Nanobody mutations against a bacterial ribonuclease P protein

Target, the protein component of bacterial ribonuclease P: MRRFSFTKADRILKRSDFLRLSKTGKSIHNRYFMISYCPGCYDSNRLGVTVSKRVGNAVTRNRIKRYVREHFRLNKHDLAGNWDINVIARRDAADIDSKETNKWLHNLYRRIETP

Starting nanobody: DVQLVESGGGLVQAGGSLRLSCAASGFTVSSSTLYWGRQAPGKGREWVSGIYGSSGNTAYASSVKGRFTISRDNAKNTLYLQMNNLKPEDTALYYCAKDDDGDKGVVLISLAPYWGQGTQVTVSS

This is the structural model for those sequences.
């Protein structure tokens, strides 16, 4: 019933899971975002969001995180597989709006290599 | 030309079973990445299950794992979805989709380059 929810089960929360992605996952990028991804350990897709202080102040970083989470929330059921995905905002994403966020995340998601 | 034709849908009581078929032409199912997706009225498309390339590894959405089984029959060039313990929330148009062969996958099933027309599954309570 809660098709478009975003809960703790949808999140990568443990530091060890982020480290596993960075060390053993695959990475792809465009101008605005990079993603690190691998097949997950769970029966669901999970999202991590990384926005460093180099991208902007707390307001900017939280806005970008909100856009990335909203995109995931609306698209997680369209994903073919059960993936751990960490979305990393690049410096050029500082002024990105919601529409451009959706466009450039979509660009990356279609480039993920299937197992 | 790539074609995908689904069949086997119908009306079934909750707790029942159906087996969907996806007859393929223009390519070989044994070496292809193939998906089942579904779309309920007024809702977006949802990935249900996949079978990946020559390895034949399978994956399932959490909503159907343990109840649905994807398989393929190379001799009949056909993809199947065995659906057991059906629930009213499984009511949807079910379609098969084909990824492009190669290293690049289509992770968003709505962007798959080849689709069938779908077969309707209706689960009554």
């Amino acid at each position: 019933m809660r098709r478009f929810s975003f809960t703790k089960a949808d999140r990568i929360l443990k530091r060890s899971d982020f480290l596993r992605l960075s060390k053993t996952g695959k990475s792809i990028h465009n101008r605005y975002f990079m993603i690190s991804y691998c097949p997950g350990c769970y029966d669901s897709n999970r999202l991590g969001v990384t926005v460093s202080k180099r991208v902007g102040n707390a307001v900017t970083r939280n806005r970008i995180k909100r856009y990335v989470r909203e995109h995931f929330r609306l698209n997680k059921h369209d994903l073919a597989g059960n993936w751990d995905i960490n979305v990393i905002a690049r410096r050029d994403a500082a002024d990105i709006d919601s529409k451009e966020t959706n466009k450039w995340l979509h660009n990356l998601y279609r480039r993920i290599e299937t197992p | 030309d790539v074609q995908l034709v689904e069949s086997g849908g119908g009306l079934v009581q909750a707790g029942g079973s159906l087996r969907l078929s996806c007859a393929a032409s223009g390519f070989t199912v044994s070496s292809s990445t193939l998906y089942w997706g579904r779309q309920a009225p007024g809702k977006g498309r949802e990935w249900v299950s996949g079978i990946y390339g020559s390895s034949g590894n399978t994956a399932y959405a959490s909503s159907v794992k343990g109840r649905f089984t994807i398989s393929r029959d190379n001799a009949k060039n056909t993809l199947y979805l065995q659906m057991n313990n059906l629930k009213p929330e499984d009511t949807a148009l079910y379609y098969c989709a084909k990824d492009d062969d190669g290293d690049k996958g289509v992770v968003l099933i709505s962007l798959a380059p080849y689709w069938g027309q779908g077969t309707q599954v209706t689960v009554s309570s």

The site centred on target residues His77 to Asn82, which run from a helix through a loop into a strand, and on the C-terminal stretch from His106 to Pro115. Binder CDR3 residues 107 to 110 lay against target Asp78, Leu79 and Ala80, while the framework also reached target Arg3 and Asp43. Numbering is sequential along each chain and follows no antibody scheme. All structures and outcomes here were computed, not measured.

Candidate 1, Tyr52→Ile + Gly105→Asp + Leu108→Ile, ranked far worse than the starting design. In CDR2, Tyr52 had rested on target Thr114 and Pro115. In CDR3, Gly105 had grazed the target's tail, and Leu108 had nestled among target Asp78, Leu79, His106 and Tyr109. The mutant could not be placed reliably, and no single mutation could be blamed.

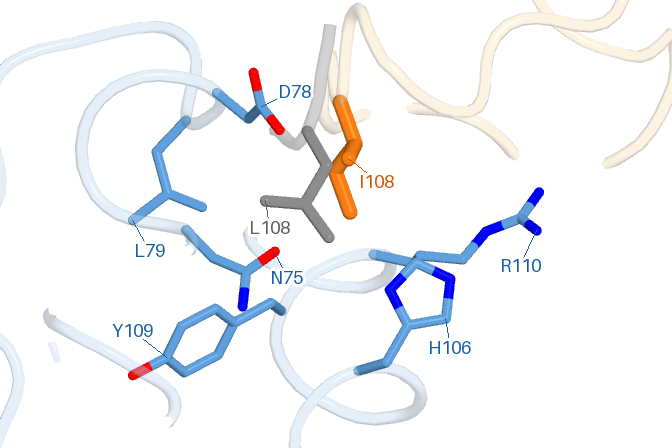
Leu108→Ile, with the old side chain in gray, the new in orange, and target residues including Leu79, His106 and Tyr109 in blue. In every panel, a dashed line is a polar contact in that particular model; a bond that most other predictions lack is treated as absent in the text.

Candidate 2, Leu108→Asn, had a negative predicted effect. No dependable complex emerged, but a polar amide would plausibly be a poor substitute for leucine against the hydrophobic surfaces of target Leu79 and Tyr109.

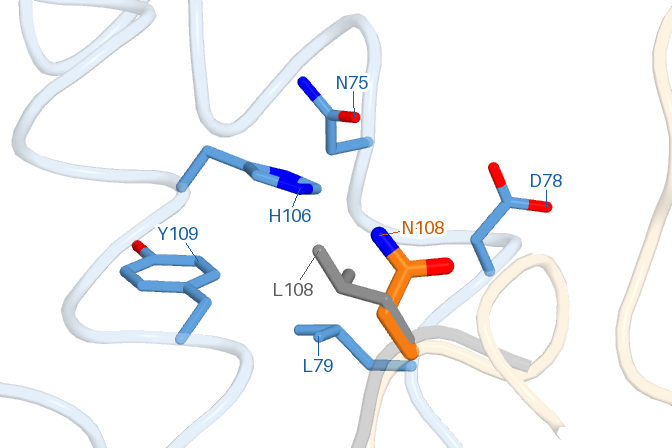
Leu108→Asn beside target Asp78, Leu79, His106 and Tyr109.

Candidate 3, Ile109→Arg, ranked worse. Binder Ile109 had leaned on target Asp78 and hydrogen-bonded to it through the backbone. Arginine could in principle pair with that acid, but the binding geometry was too uncertain to show any such pairing.

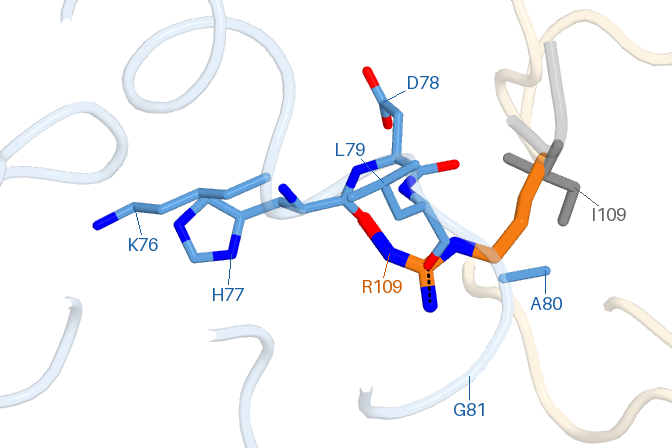
Ile109→Arg with target residues Lys76 to Gly81.

Candidate 4 combined Tyr35→Arg + Leu108→Met + Ser110→Asn, and the predicted effect was negative. It altered the CDR1 ring touching target Ala80, the leucine against target Leu79 and Tyr109, and a serine hydrogen-bonded to target Asp78. Its placement was unresolved, and the mutations' effects could not be separated.

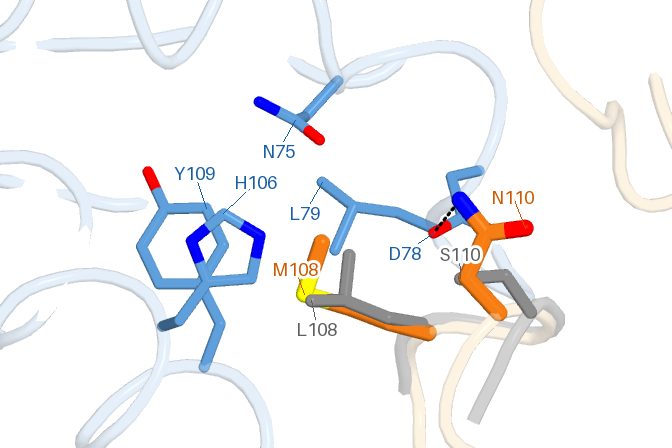
Leu108→Met + Ser110→Asn near target Asp78, Leu79, His106 and Tyr109.

Candidate 5, Tyr35→Gly, ranked worse. The model gave no trustworthy arrangement, though removing the ring presumably cost the contact with target Ala80 and may have loosened the nanobody's own fold.

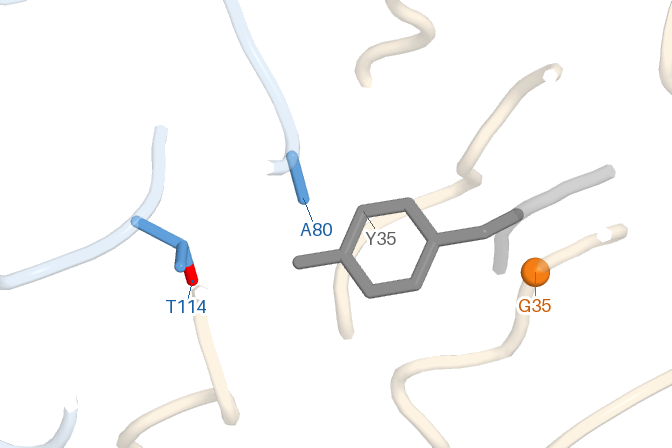
Tyr35→Gly with target Ala80 and Thr114.

For candidate 6, Ile109→Lys, the predicted effect was strongly negative. New contacts could not be assigned. As with arginine, a positive charge near target Asp78 apparently did not make up for losing isoleucine.

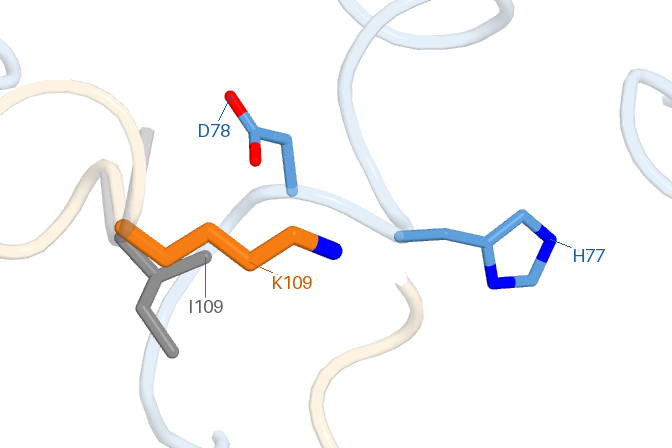
Ile109→Lys next to target His77 and Asp78.

Candidate 7, Ile109→Thr, ranked worse and had no well-defined binding mode. Threonine keeps isoleucine's branching but is smaller and polar. Together, the substitutions here suggested that hydrophobic bulk helped hold the binder's backbone against target Asp78.

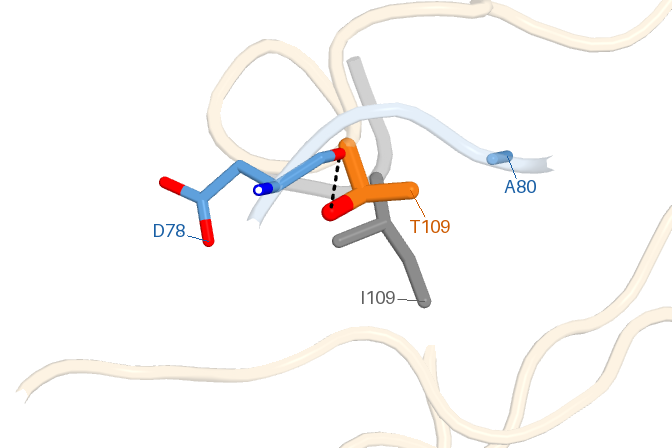
Ile109→Thr with target Asp78 and Ala80.

Candidate 8, Ser110→Tyr, ranked about level with the starting design and was not kept. The serine's hydrogen bonds to target Asp78 gave way to ring contacts with target Asp78 and His106, and binder Ile109 lost a backbone bond to that aspartate. Meanwhile, binder Arg45 gained a salt bridge to it, and the backbone of binder Lys43 bonded to target Arg3. Gains and losses seemed to cancel.

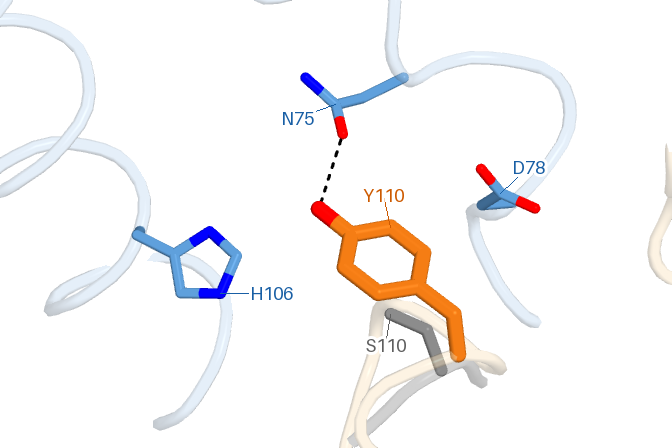
Ser110→Tyr beside target Asn75, Asp78 and His106.

The predicted effect of candidate 9, Tyr52→Arg, was roughly neutral. Arginine stayed against target Pro115 and hydrogen-bonded to its backbone, and the backbone of binder Lys104 bonded to target Thr114. Perhaps offsetting this, binder Val107 and Leu108 lost contact with target Leu79 and His106, respectively. Tyrosine was retained.

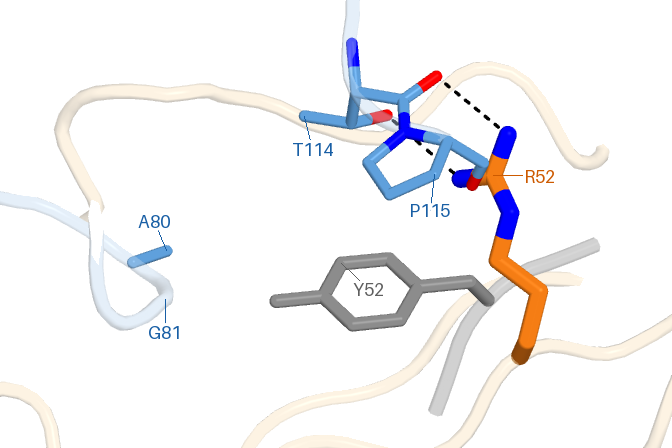
Tyr52→Arg with target Ala80, Gly81, Thr114 and Pro115.

Candidate 10, Leu108→His, ranked far worse, leaving the starting nanobody as the best design so far. The complex was too uncertain to read. A rigid, polar ring probably fitted the patch around target Leu79 and Tyr109 less well than leucine did.

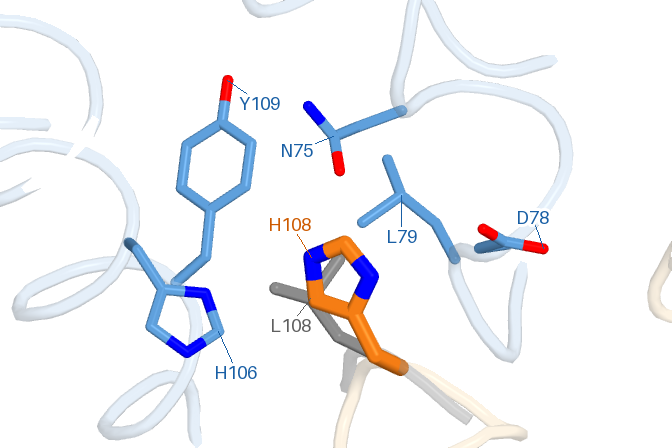
Leu108→His among target Asp78, Leu79, His106 and Tyr109.

Candidate 11, Val107→Gly, ranked better and became the best design so far. Valine had touched target Leu79, Trp83 and Ile112. Glycine gave up those contacts and kept the main-chain hydrogen bond with target Ala80. The contacts alone did not explain the gain, but glycine's small size and flexibility may have let CDR3 settle with less strain.

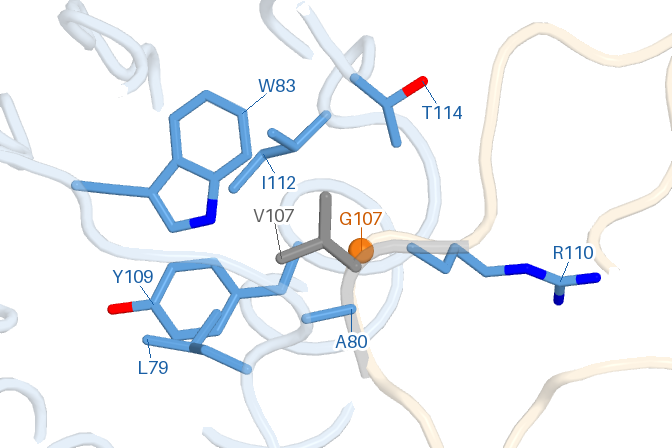
Val107→Gly with target Leu79, Ala80, Trp83 and Ile112.

Candidate 12 added Asp99→Lys to that design; the predicted effect was positive, and the mutation was carried forward. This CDR3 aspartate had only brushed target Thr114, and lysine likewise skimmed Thr114 and Pro115. Hydrogen bonds appeared elsewhere, from binder Thr33 to the backbone of target Pro115, from binder Tyr35 to target Thr114, and between the backbones of binder Gly107 and target Arg110. Reversing the charge may have made the binder more hospitable to the target's C-terminal carboxylate.

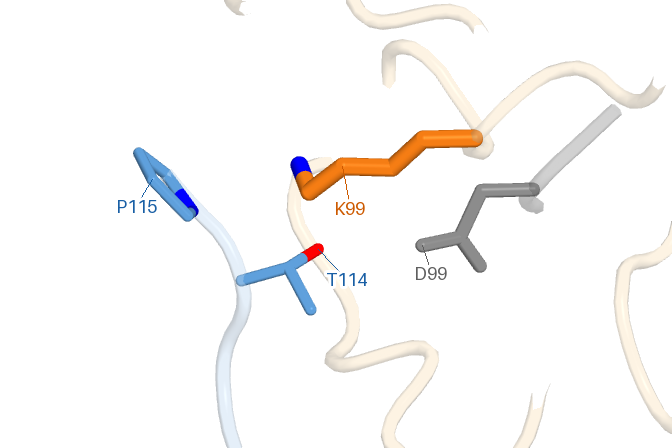
Asp99→Lys near target Thr114 and Pro115.

Candidate 13, Lys99→Ser + Gly107→Glu + Leu111→Asp, ranked far worse than the best design so far. In that design, binder Gly107 made main-chain bonds with target Ala80, Arg110 and Ile112, and binder Leu111 lay against target His106 and Arg110. The mutant yielded no credible placement. Crowding at binder position 107, a lost hydrophobic contact and the shift toward negative charge were all possible causes.

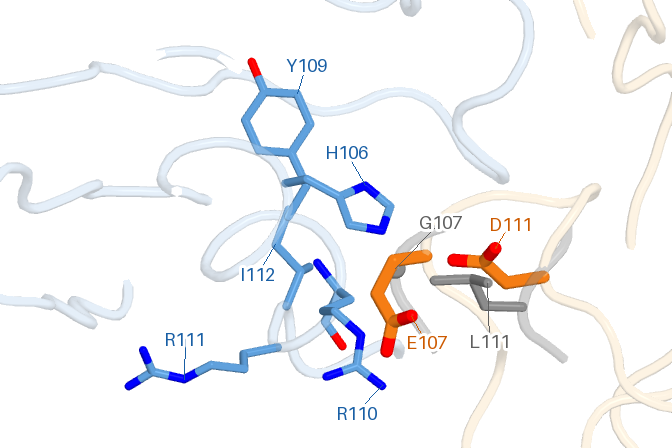
Gly107→Glu + Leu111→Asp with target His106, Tyr109, Arg110 and Ile112.

Candidate 14, Lys99→Arg + Val106→Gly + Gly107→Val, had a negative predicted effect. Binder Arg99 hydrogen-bonded to target Thr114, binder Gly106 made a main-chain bond with target Arg110, and the restored valine regained its hydrophobic contacts. However, binder Thr33 and Tyr35 lost their bonds to the target's tail, and binder Trp47 parted from target Asn82. The result fitted the earlier preference for glycine at 107 without isolating it.

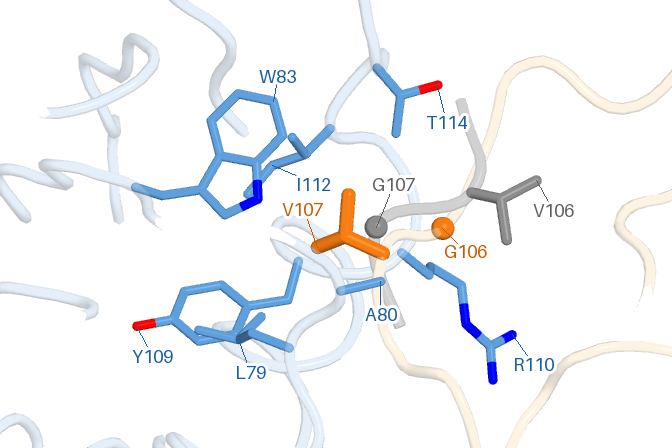
Val106→Gly + Gly107→Val beside target Ala80, Trp83, Arg110 and Ile112.

Candidate 15, Gly107→Leu, ranked worse, so candidate 12 remained the best design so far. Leucine reached target Leu79, Trp83, Tyr109 and Ile112 and kept the main-chain bond to Ala80, but those to Arg110 and Ile112 disappeared. Binder Tyr35 also lost its bond to target Thr114, binder Leu108 its contact with target Arg110, and binder Ile109 a bond to target Asp78. A side chain here seemed to wedge the backbones apart.

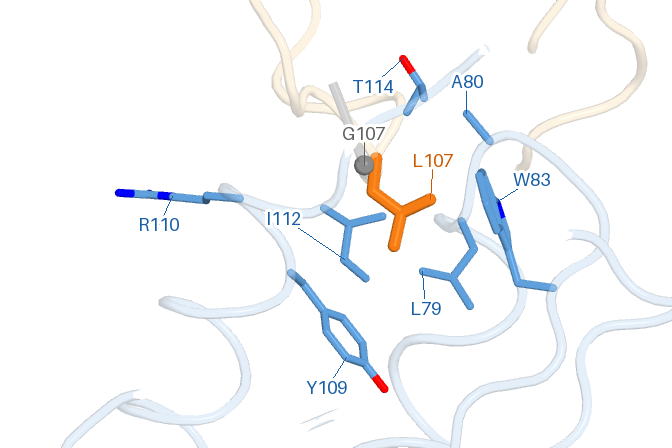
Gly107→Leu among target Leu79, Trp83, Tyr109 and Ile112.

Candidate 16, Ser31→Thr + Val106→Gly + Ala112→Leu, ranked better and was kept. Binder Val106 had made only glancing contact, whereas glycine formed a main-chain bond with target Arg110. Binder Lys99 now hydrogen-bonded to both the backbone and side chain of target Thr114, which also gained a bond from the backbone of binder Gly105. Binder positions 31 in CDR1 and 112 in CDR3 had no lasting target contact before or after. Gly106 offered the most visible explanation, but it was never tried alone and had also appeared in the lower-ranked candidate 14, so the credit belonged to the combination.

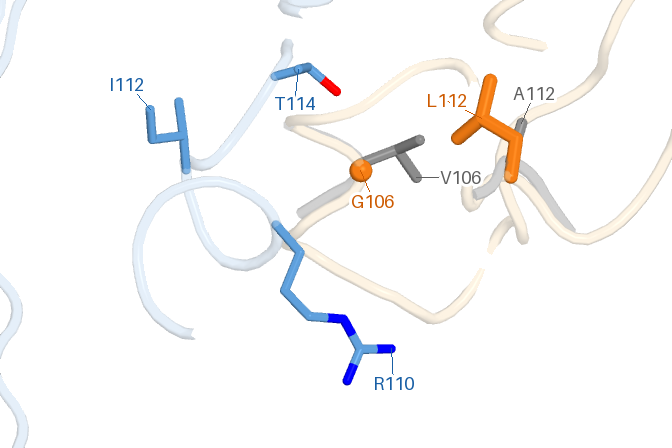
Val106→Gly + Ala112→Leu with target Arg110, Ile112 and Thr114.

Candidate 16 was the best overall, carrying Ser31→Thr + Asp99→Lys + Val106→Gly + Val107→Gly + Ala112→Leu. It ranked far better than the starting nanobody, and its interface was predicted with moderate confidence.

Final design: DVQLVESGGGLVQAGGSLRLSCAASGFTVSTSTLYWGRQAPGKGREWVSGIYGSSGNTAYASSVKGRFTISRDNAKNTLYLQMNNLKPEDTALYYCAKKDDGDKGGGLISLLPYWGQGTQVTVSS

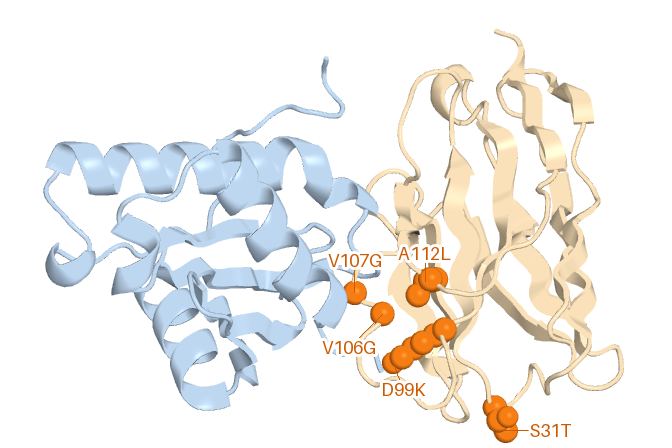
The final complex, with the target in pale blue, the binder in pale orange, and side chains that differ from the start as orange spheres.

Against this target, the predictions favored a CDR3 whose backbone could approach closely. Glycines at binder positions 105 to 107 hydrogen-bonded with the main chain of target Ala80, Arg110, Ile112 and Thr114, and at 107 glycine outranked both valine and leucine despite their extra hydrophobic contacts. The next binder positions needed hydrophobic side chains, with leucine preferred at 108, against target Leu79, His106 and Tyr109, and isoleucine at 109, beside target Asp78.

Near the target's tail, the predictions favored lysine over aspartate at binder position 99 and keeping tyrosine at 35, with binder Thr33 adding a hydrogen bond. Tyrosine at binder position 110 and arginine at 52 were tolerated without benefit. The framework carried the rest, notably Glu46 with target Arg3, Trp47 along target His77 to Asn82, and Lys65 with target Asp43, although these positions were never varied. The changes to avoid in the binder, by these predictions, were adding bulk at 107, placing polar or charged residues at 108 or 109, and stripping the ring from 35.